Student: Which surface of the target, a DUF1844 domain-containing protein from unclassified Candidatus Latescibacteria, does this minibinder cover?

The target is: MADKTKNNSSAEQNQALFVQLVTMLYSAAMQQMGKLVNPLTNKIEKNLEHAKLSIDMLSMVEEKTRGNLSDEEARFLADSLFQLRMNYVDEAKKTAEGEKEAPKEEKKAEK

The starting binder is: SEARRMRRQRMFFRILAVYNQAVQNGLDEDLVDETLELIEELLSEDEDEDDEFVRGMRRMLRYIARFLRRFRRRRRQ

Folding the sequences together gives this model.
């Protein structure tokens, strides 16, 4: 059906859904990096492997939407990914530093 | 300051929930207005806590507010 008399409304709805998708993955990644509590459990549930997966999913969205985003949408997505990647690097550094200070439990398994 | 952090996190999740409701209801004007009011309330807080996450979250909310204000402006015209 070529009747898109509601195109402005549909396009605006799709923009809103895009924003919703980005914020959902952003929030999930931040929870998984320990920057937000999990609202269902009200606990910090840090999991850097899941955080990386959430970031990878948003990176995939950026790749698959290339050429199809408005300038504002592209900037919003790129800014969100930048913030997530910077926080991920910082949290990964904290984990590596903690491993240097941690007991040699992993090294006991070396025997 | 932990109490302030927890209030900020609850407000952030509330903003996302109201925004999601607005999207589900065709960007209902009342829900868009409520989302904007909550964002503006959060952004009016002092930035006396120098937390990189908080700054990033505020930047994200500013983009959402700009989008919603442009949407509201177009609909009212």
């Amino acid at each position: 059906m070529a009747d898109k008399t509601k195109n402005n409304s549909s396009a605006e709805q799709n923009q809103a859904l895009f924003v919703q998708l980005v914020t959902m993955l952003y929030s999930a990644a931040m929870q998984q990096m320990g920057k937000l509590v999990n609202p269902l459990t009200n606990k910090i549930e840090k999991n850097l492997e899941h955080a990386k997966l959430s970031i990878d999913m948003l990176s995939m969205v950026e790749e698959k939407t290339r050429g199809n985003l408005s300038d504002e949408e592209a900037r919003f997505l790129a800014d969100s990914l930048f913030q997530l990647r910077m926080n991920y690097v910082d949290e990964a550094k904290k984990t590596a530093e903690g491993e240097k200070e941690a007991p040699k439990e992993e090294k006991k398994a070396e025997k | 300051s932990e109490a302030r952090r927890m209030r900020r996190q609850r407000m952030f999740f509330r903003i996302l929930a109201v925004y999601n409701q607005a999207v589900q209801n065709g960007l209902d004007e009342d829900l868009v207005d409520e989302t904007l009011e909550l964002i503006e309330e959060l952004l009016s807080e002092d930035e006396d806590e120098d937390d990189e996450f908080v700054r990033g979250m505020r930047r994200m909310l500013r983009y959402i507010a700009r989008f919603l204000r442009r949407f509201r402006r177009r609909r009212r015209q």

Tutor: Its first and third helices cover a helical face and the loop from target Lys35 to Pro39. All structures and binding effects here are computed, not measured. Each mutant is compared with the template, the best binder so far.

Student: Consider V23N with G26S. Binder Val23 meets target Gln13, Ala16 and Leu17, while loop residue Gly26 grazes Gln13. Is predicted binding raised, lowered or preserved?

Tutor: Lowered greatly, and no reliable pose emerges. Asparagine may suit that nonpolar patch poorly, or the loop may need glycine's flexibility.

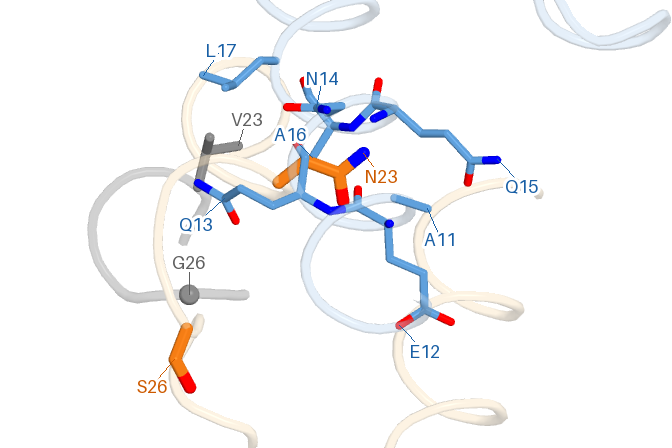
V23N and G26S are overlaid on the earlier pose near target Gln13, Ala16 and Leu17, with old side chains gray, new ones orange and target residues blue. Each close-up shows one of several predicted models, with close polar atoms joined by dashes; only those that persist from model to model count as bonds in the text.

Student: In the binder's first helix, Phe12 touches target Leu36, and Phe13 touches Gln31, Leu36 and Pro39. Is the predicted effect of F12Y with F13Y positive, negative or null?

Tutor: Positive, so this becomes the template. Tyr12 hydrogen-bonds to target Ser27, and Tyr13 to Gln31 and the Val37 backbone. The hydroxyls probably help by reaching polar partners while the rings keep their loop contacts.

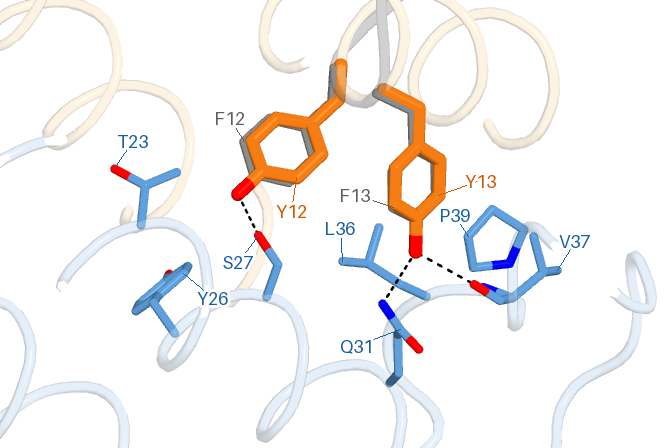
F12Y and F13Y are shown with target Ser27, Gln31, Leu36, Val37 and Pro39.

Student: Binder Arg8 and Asp28 have no lasting target contacts. Should R8A with D28A bind worse than the template?

Tutor: No, about the same is predicted, so the template stays. Neither alanine engages the target either.

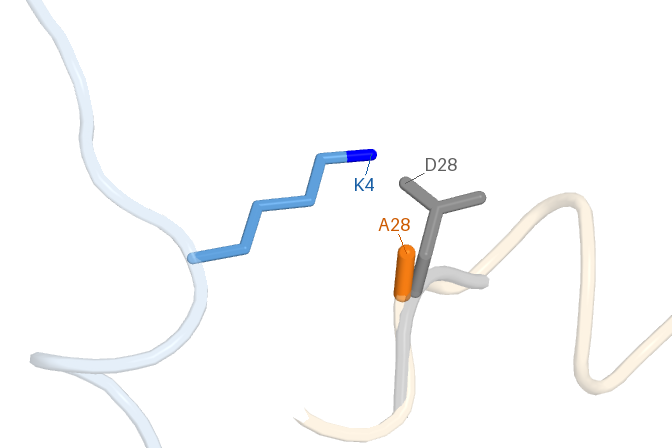
D28A is shown with target Lys4.

Student: What do Y13V and V23Y do to predicted affinity? Binder Tyr13 grips the target loop, and Val23 lies against target Ala16 and Leu17.

Tutor: They lower it sharply. Val13 keeps only target Pro39, while Tyr23 adds Gln20 but loses the backbone bond to Gln13. Too little bulk at one position and too much at the other could both matter.

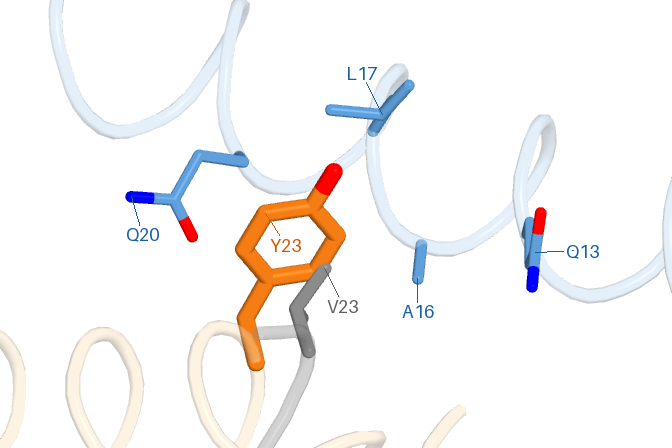
V23Y is shown with target Gln13, Ala16, Leu17 and Gln20.

Student: Consider Y13F with G56R. Binder Tyr13 bonds to target Gln31 and Val37; Gly56, in the third helix, skims Tyr26 and Gln83. How does modelled binding respond?

Tutor: It falls steeply. Phe13 keeps target Leu36 and Pro39 but loses the hydrogen bonds, and Arg56 makes only glancing contacts. The missing hydroxyl may hurt, as may crowding by arginine.

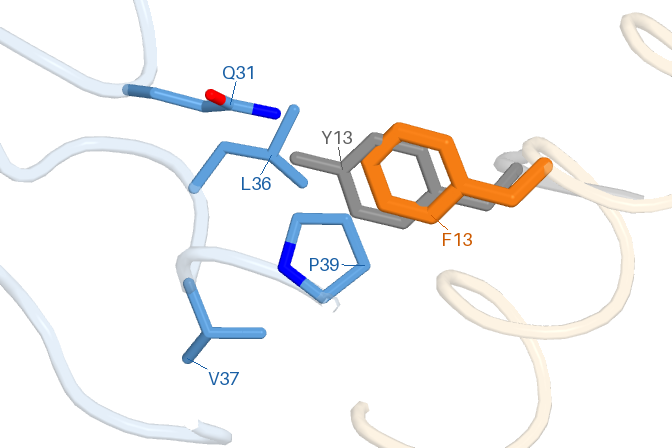
Y13F is shown with target Gln31, Leu36, Val37 and Pro39.

Student: Y13V now comes with I64K, where the binder's isoleucine touches target Val19. Is the computed effect positive, negative or null?

Tutor: Strongly negative. Val13 again retains only target Pro39, and Lys64 brings a charge beside Val19 and Thr23. Every mutant lacking the template's Tyr13 has fared badly, suggesting it matters, though each carries another edit.

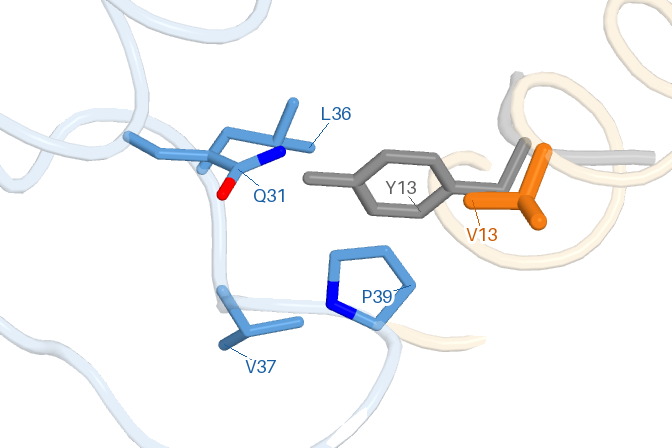
Y13V is shown with target Gln31, Leu36, Val37 and Pro39.

Student: Binder Met6 grazes target Val37, while Tyr19 bonds to the Ala16 backbone and rests against Val19 and Gln20. Should M6V with Y19V bind worse?

Tutor: Yes, far worse in the prediction. Binder Val6 loses contact, its Val19 hardly reaches the target, and its remaining tyrosines lose their bonds to target Ser27 and Gln31. Removing the large ring is the likelier cause.

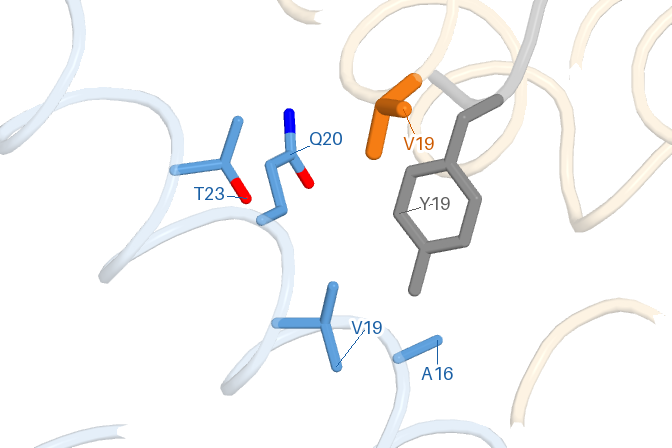
Y19V is shown with target Ala16, Val19, Gln20 and Thr23.

Student: What do Y12E and G26D do to expected affinity? Binder Tyr12 engages target Ser27 and Leu36, and Gly26 brushes Gln13.

Tutor: They reduce it greatly. Asp26 gains a hydrogen bond to target Gln13, but Glu12 loses Ser27 and only skims Leu36, and binder Tyr13 loses its hydrogen bonds. A charge probably replaces the ring poorly, though losing glycine may contribute.

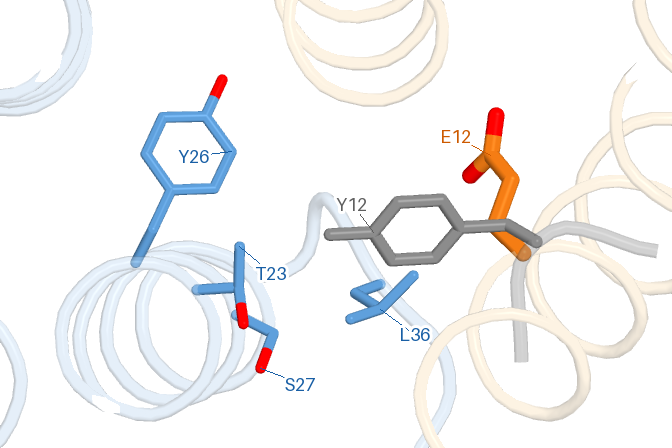
Y12E is shown with target Thr23, Tyr26, Ser27 and Leu36.

Student: Consider M6I with R59K. Binder Met6 lightly touches target Val37, and Arg59 forms a salt bridge with Asp79. Does predicted binding rise, fall or hold?

Tutor: It holds, and the template stays. Lysine keeps the bridge, and Ile6 loses a contact that seems dispensable.

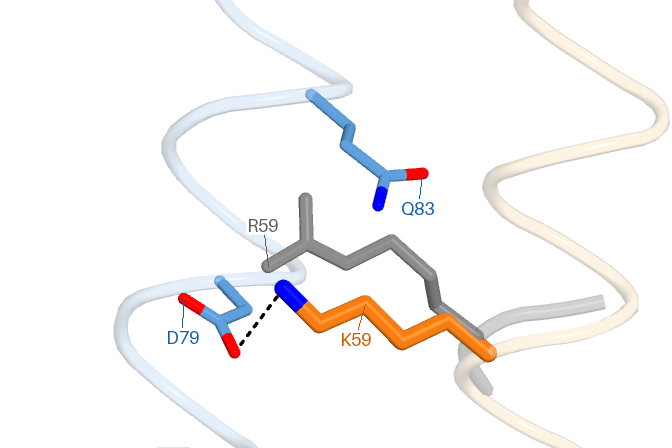
R59K is shown with target Asp79 and Gln83.

Student: Binder Gln9 touches target Leu36 and bonds to the Val37 backbone; Phe53 meets Met30, Lys35 and Leu36. Is the modelled effect of Q9I with F53L positive, negative or null?

Tutor: Negative. Ile9 keeps target Leu36 but its side chain cannot hydrogen-bond, and Leu53 loses Met30. Either loss could be responsible.

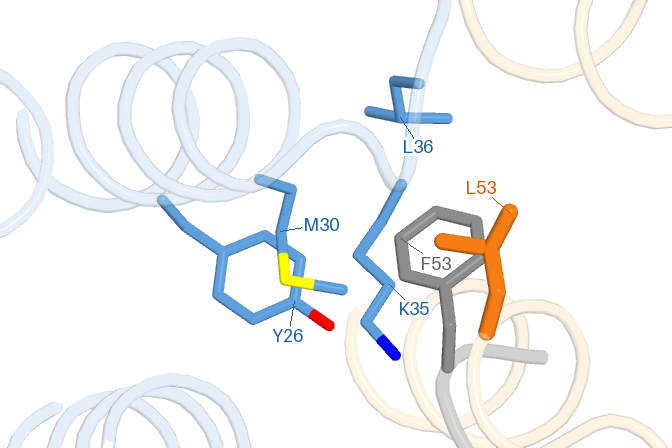
F53L is shown with target Tyr26, Met30, Lys35 and Leu36.

Student: Should Q9I bind worse when paired with N20A? Binder Asn20 hydrogen-bonds to target Gln20.

Tutor: Yes, worse is predicted. Ala20 loses that bond, and Ile9 again misses the target Val37 backbone. The shared edit casts suspicion on Q9I.

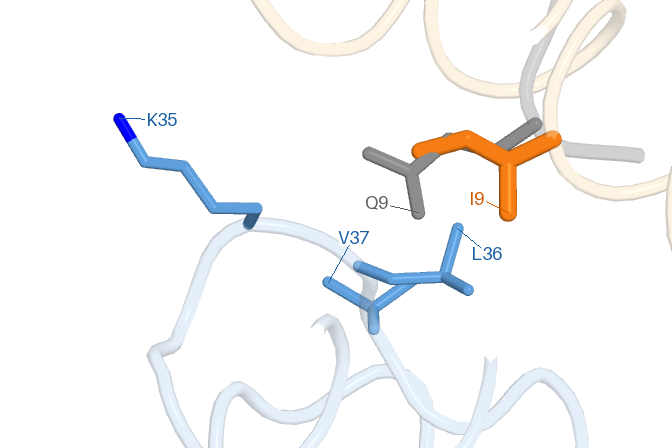
Q9I is shown with target Lys35, Leu36 and Val37.

Student: What do V23L and R75F do to computed affinity? Binder Val23 meets target Gln13, Ala16 and Leu17, while Arg75 has no stable partner.

Tutor: They lower it. Leu23 keeps target Ala16 and gains Gln20 but loses Leu17 and the Gln13 bond; Phe75 stays unengaged. Valine's compact, nonpolar shape may fit best, given how asparagine and tyrosine also fared.

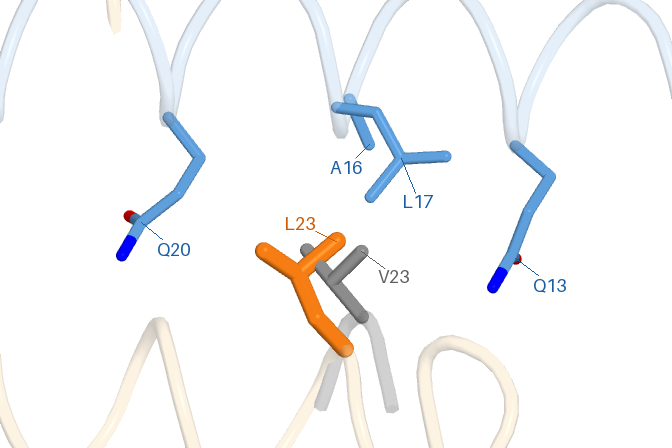
V23L is shown with target Gln13, Ala16, Leu17 and Gln20.

Student: Consider L27F with R59Y. Binder Leu27, in a loop, touches target Ala16, and Arg59 pairs with Asp79. Is predicted binding raised, lowered or preserved?

Tutor: Lowered greatly. Phe27 still touches target Ala16, Tyr59 trades the salt bridge for a hydrogen bond, and binder Val23 loses target Leu17. The bulky rings may disturb the fit.

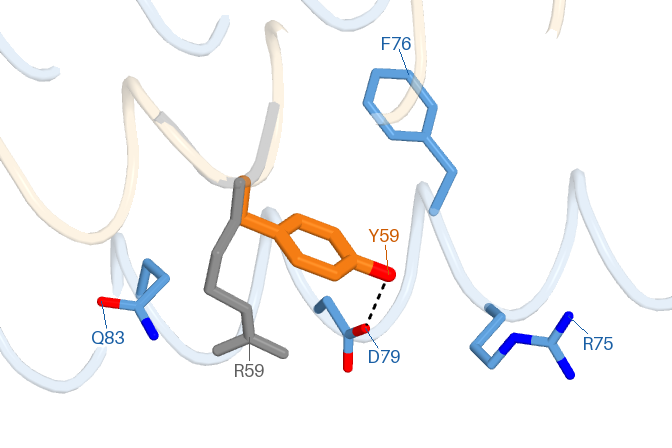
R59Y is shown with target Arg75, Phe76, Asp79 and Gln83.

Student: Binder Arg59 and Arg70 form salt bridges with target Asp79 and Glu72. Is the expected effect of R59Q with R70H positive, negative or null?

Tutor: Null, so the template stays. Gln59 hydrogen-bonds to target Asp79 and Gln83, while His70 loses contact. Neither bridge seems essential, so lost charge alone probably doesn't explain the R59Y mutant.

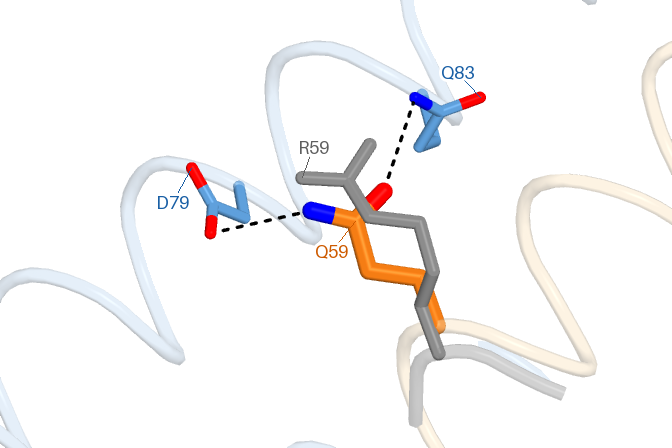
R59Q is shown with target Asp79 and Gln83.

Student: Should N20G with R75Q bind worse? Binder Asn20 bonds to target Gln20, and Arg75 has no regular contact.

Tutor: No, the prediction is about level, and the template is unchanged. Gly20 loses its bond, Gln75 gains one to target Asn8, and binder Tyr13 loses its bond to target Gln31. Asn20 looks dispensable, which points further toward Q9I in the earlier pairing.

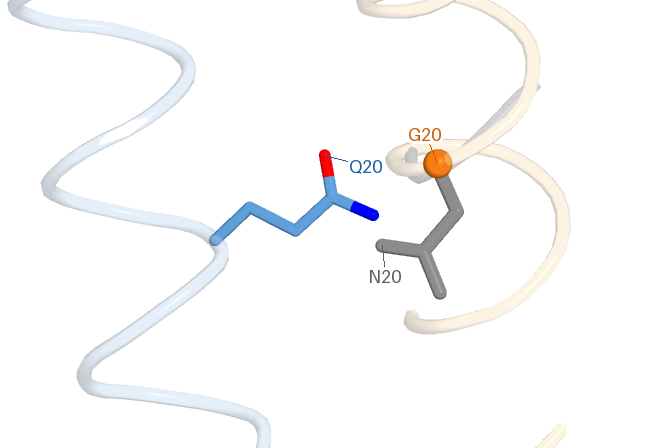
N20G is shown with target Gln20.

Student: What do S44A and F53V do to predicted affinity? Ser44, in the binder's second helix, has no steady partner; Phe53 meets target Met30, Lys35 and Leu36.

Tutor: They raise it, giving a new template. Ala44 stays unengaged, and Val53 keeps target Lys35 and Leu36. Binder Glu52 and Arg59 now bond to target Gln83, and Glu52 no longer sits near the like-charged Asp90. A smaller residue may let the third helix settle, or alanine may stabilize the second. Leu53 also dropped target Met30, so that loss hardly explains its mutant's decline.

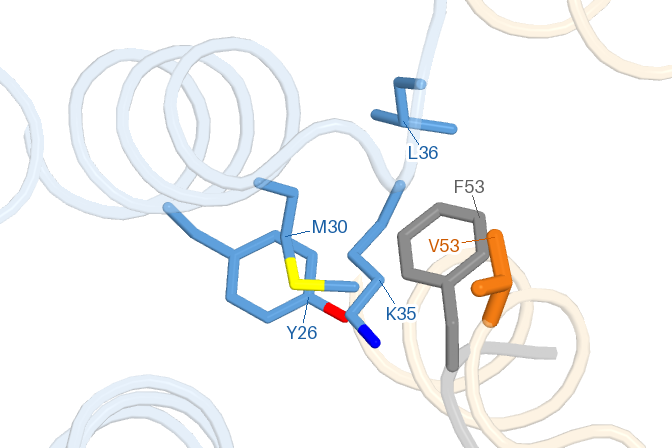
F53V is shown with target Tyr26, Met30, Lys35 and Leu36.

Student: Consider Y12H with F67Y. Binder Tyr12 bonds to target Ser27, and Phe67 lies against Gln15 and Ala16. Does modelled binding rise, fall or hold?

Tutor: It falls sharply. His12 keeps its bond, and Tyr67 adds bonds to the target backbone at Glu12 and Ala16, though binder Glu52 loses its bond to target Gln83. These contacts don't explain so large a drop.

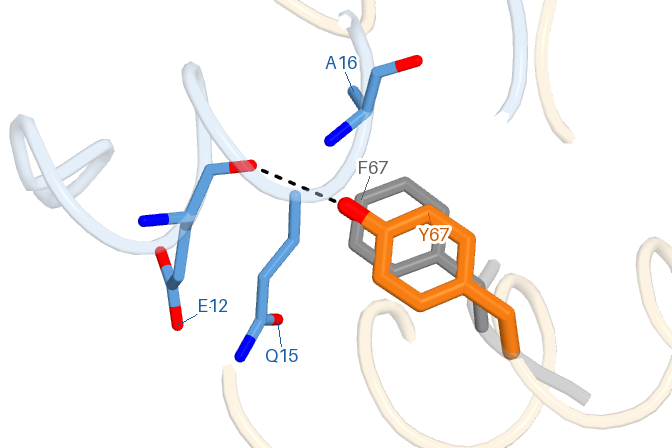
F67Y is shown with target Glu12, Gln15 and Ala16.

Student: Which design is best overall?

Tutor: The one carrying F12Y, F13Y, S44A and F53V, predicted to bind far better than the start, with a confidently modelled interface: SEARRMRRQRMYYRILAVYNQAVQNGLDEDLVDETLELIEELLAEDEDEDDEVVRGMRRMLRYIARFLRRFRRRRRQ

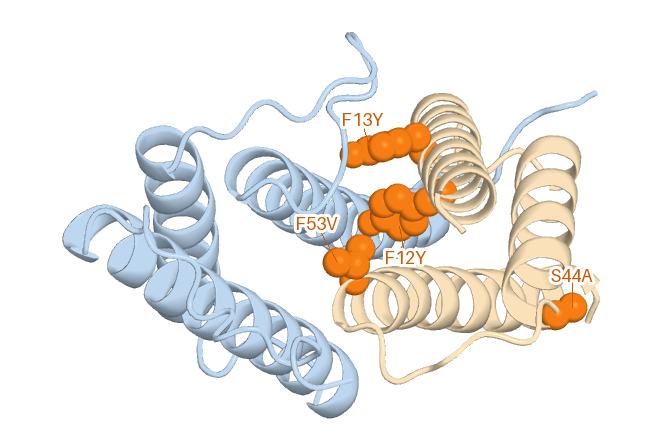
The final complex shows the target in pale blue, the binder in pale orange and the side chains changed from the start as orange spheres.

Student: What does this target want from a binder?

Tutor: Since edits came in pairs, individual preferences are inferences. Around the target loop, the predictions favor binder Tyr12 bonding to target Ser27, Tyr13 covering Leu36 and Pro39, and both Tyr13 and Gln9 bonding to the Val37 backbone. Binder Val53 suffices beside target Lys35 and Leu36.

Along the target helix from Gln13 to Thr23, they favor the binder's large Tyr19, compact Val23 and nonpolar Leu27, Ile64 and Phe67. Binder Met60 and Tyr63 cover target Phe76 but are untested. Position 59 accepts a long, flexible polar side chain, while 6, 8, 20, 28 and 70 appear tolerant.

The predictions argue against replacing the binder's tyrosines at 12, 13 and 19, its Gln9, Val23 or Gly26, and against adding charge at 56 or 64 or rings at 27 or 59. An extra hydrogen bond does not by itself promise a gain.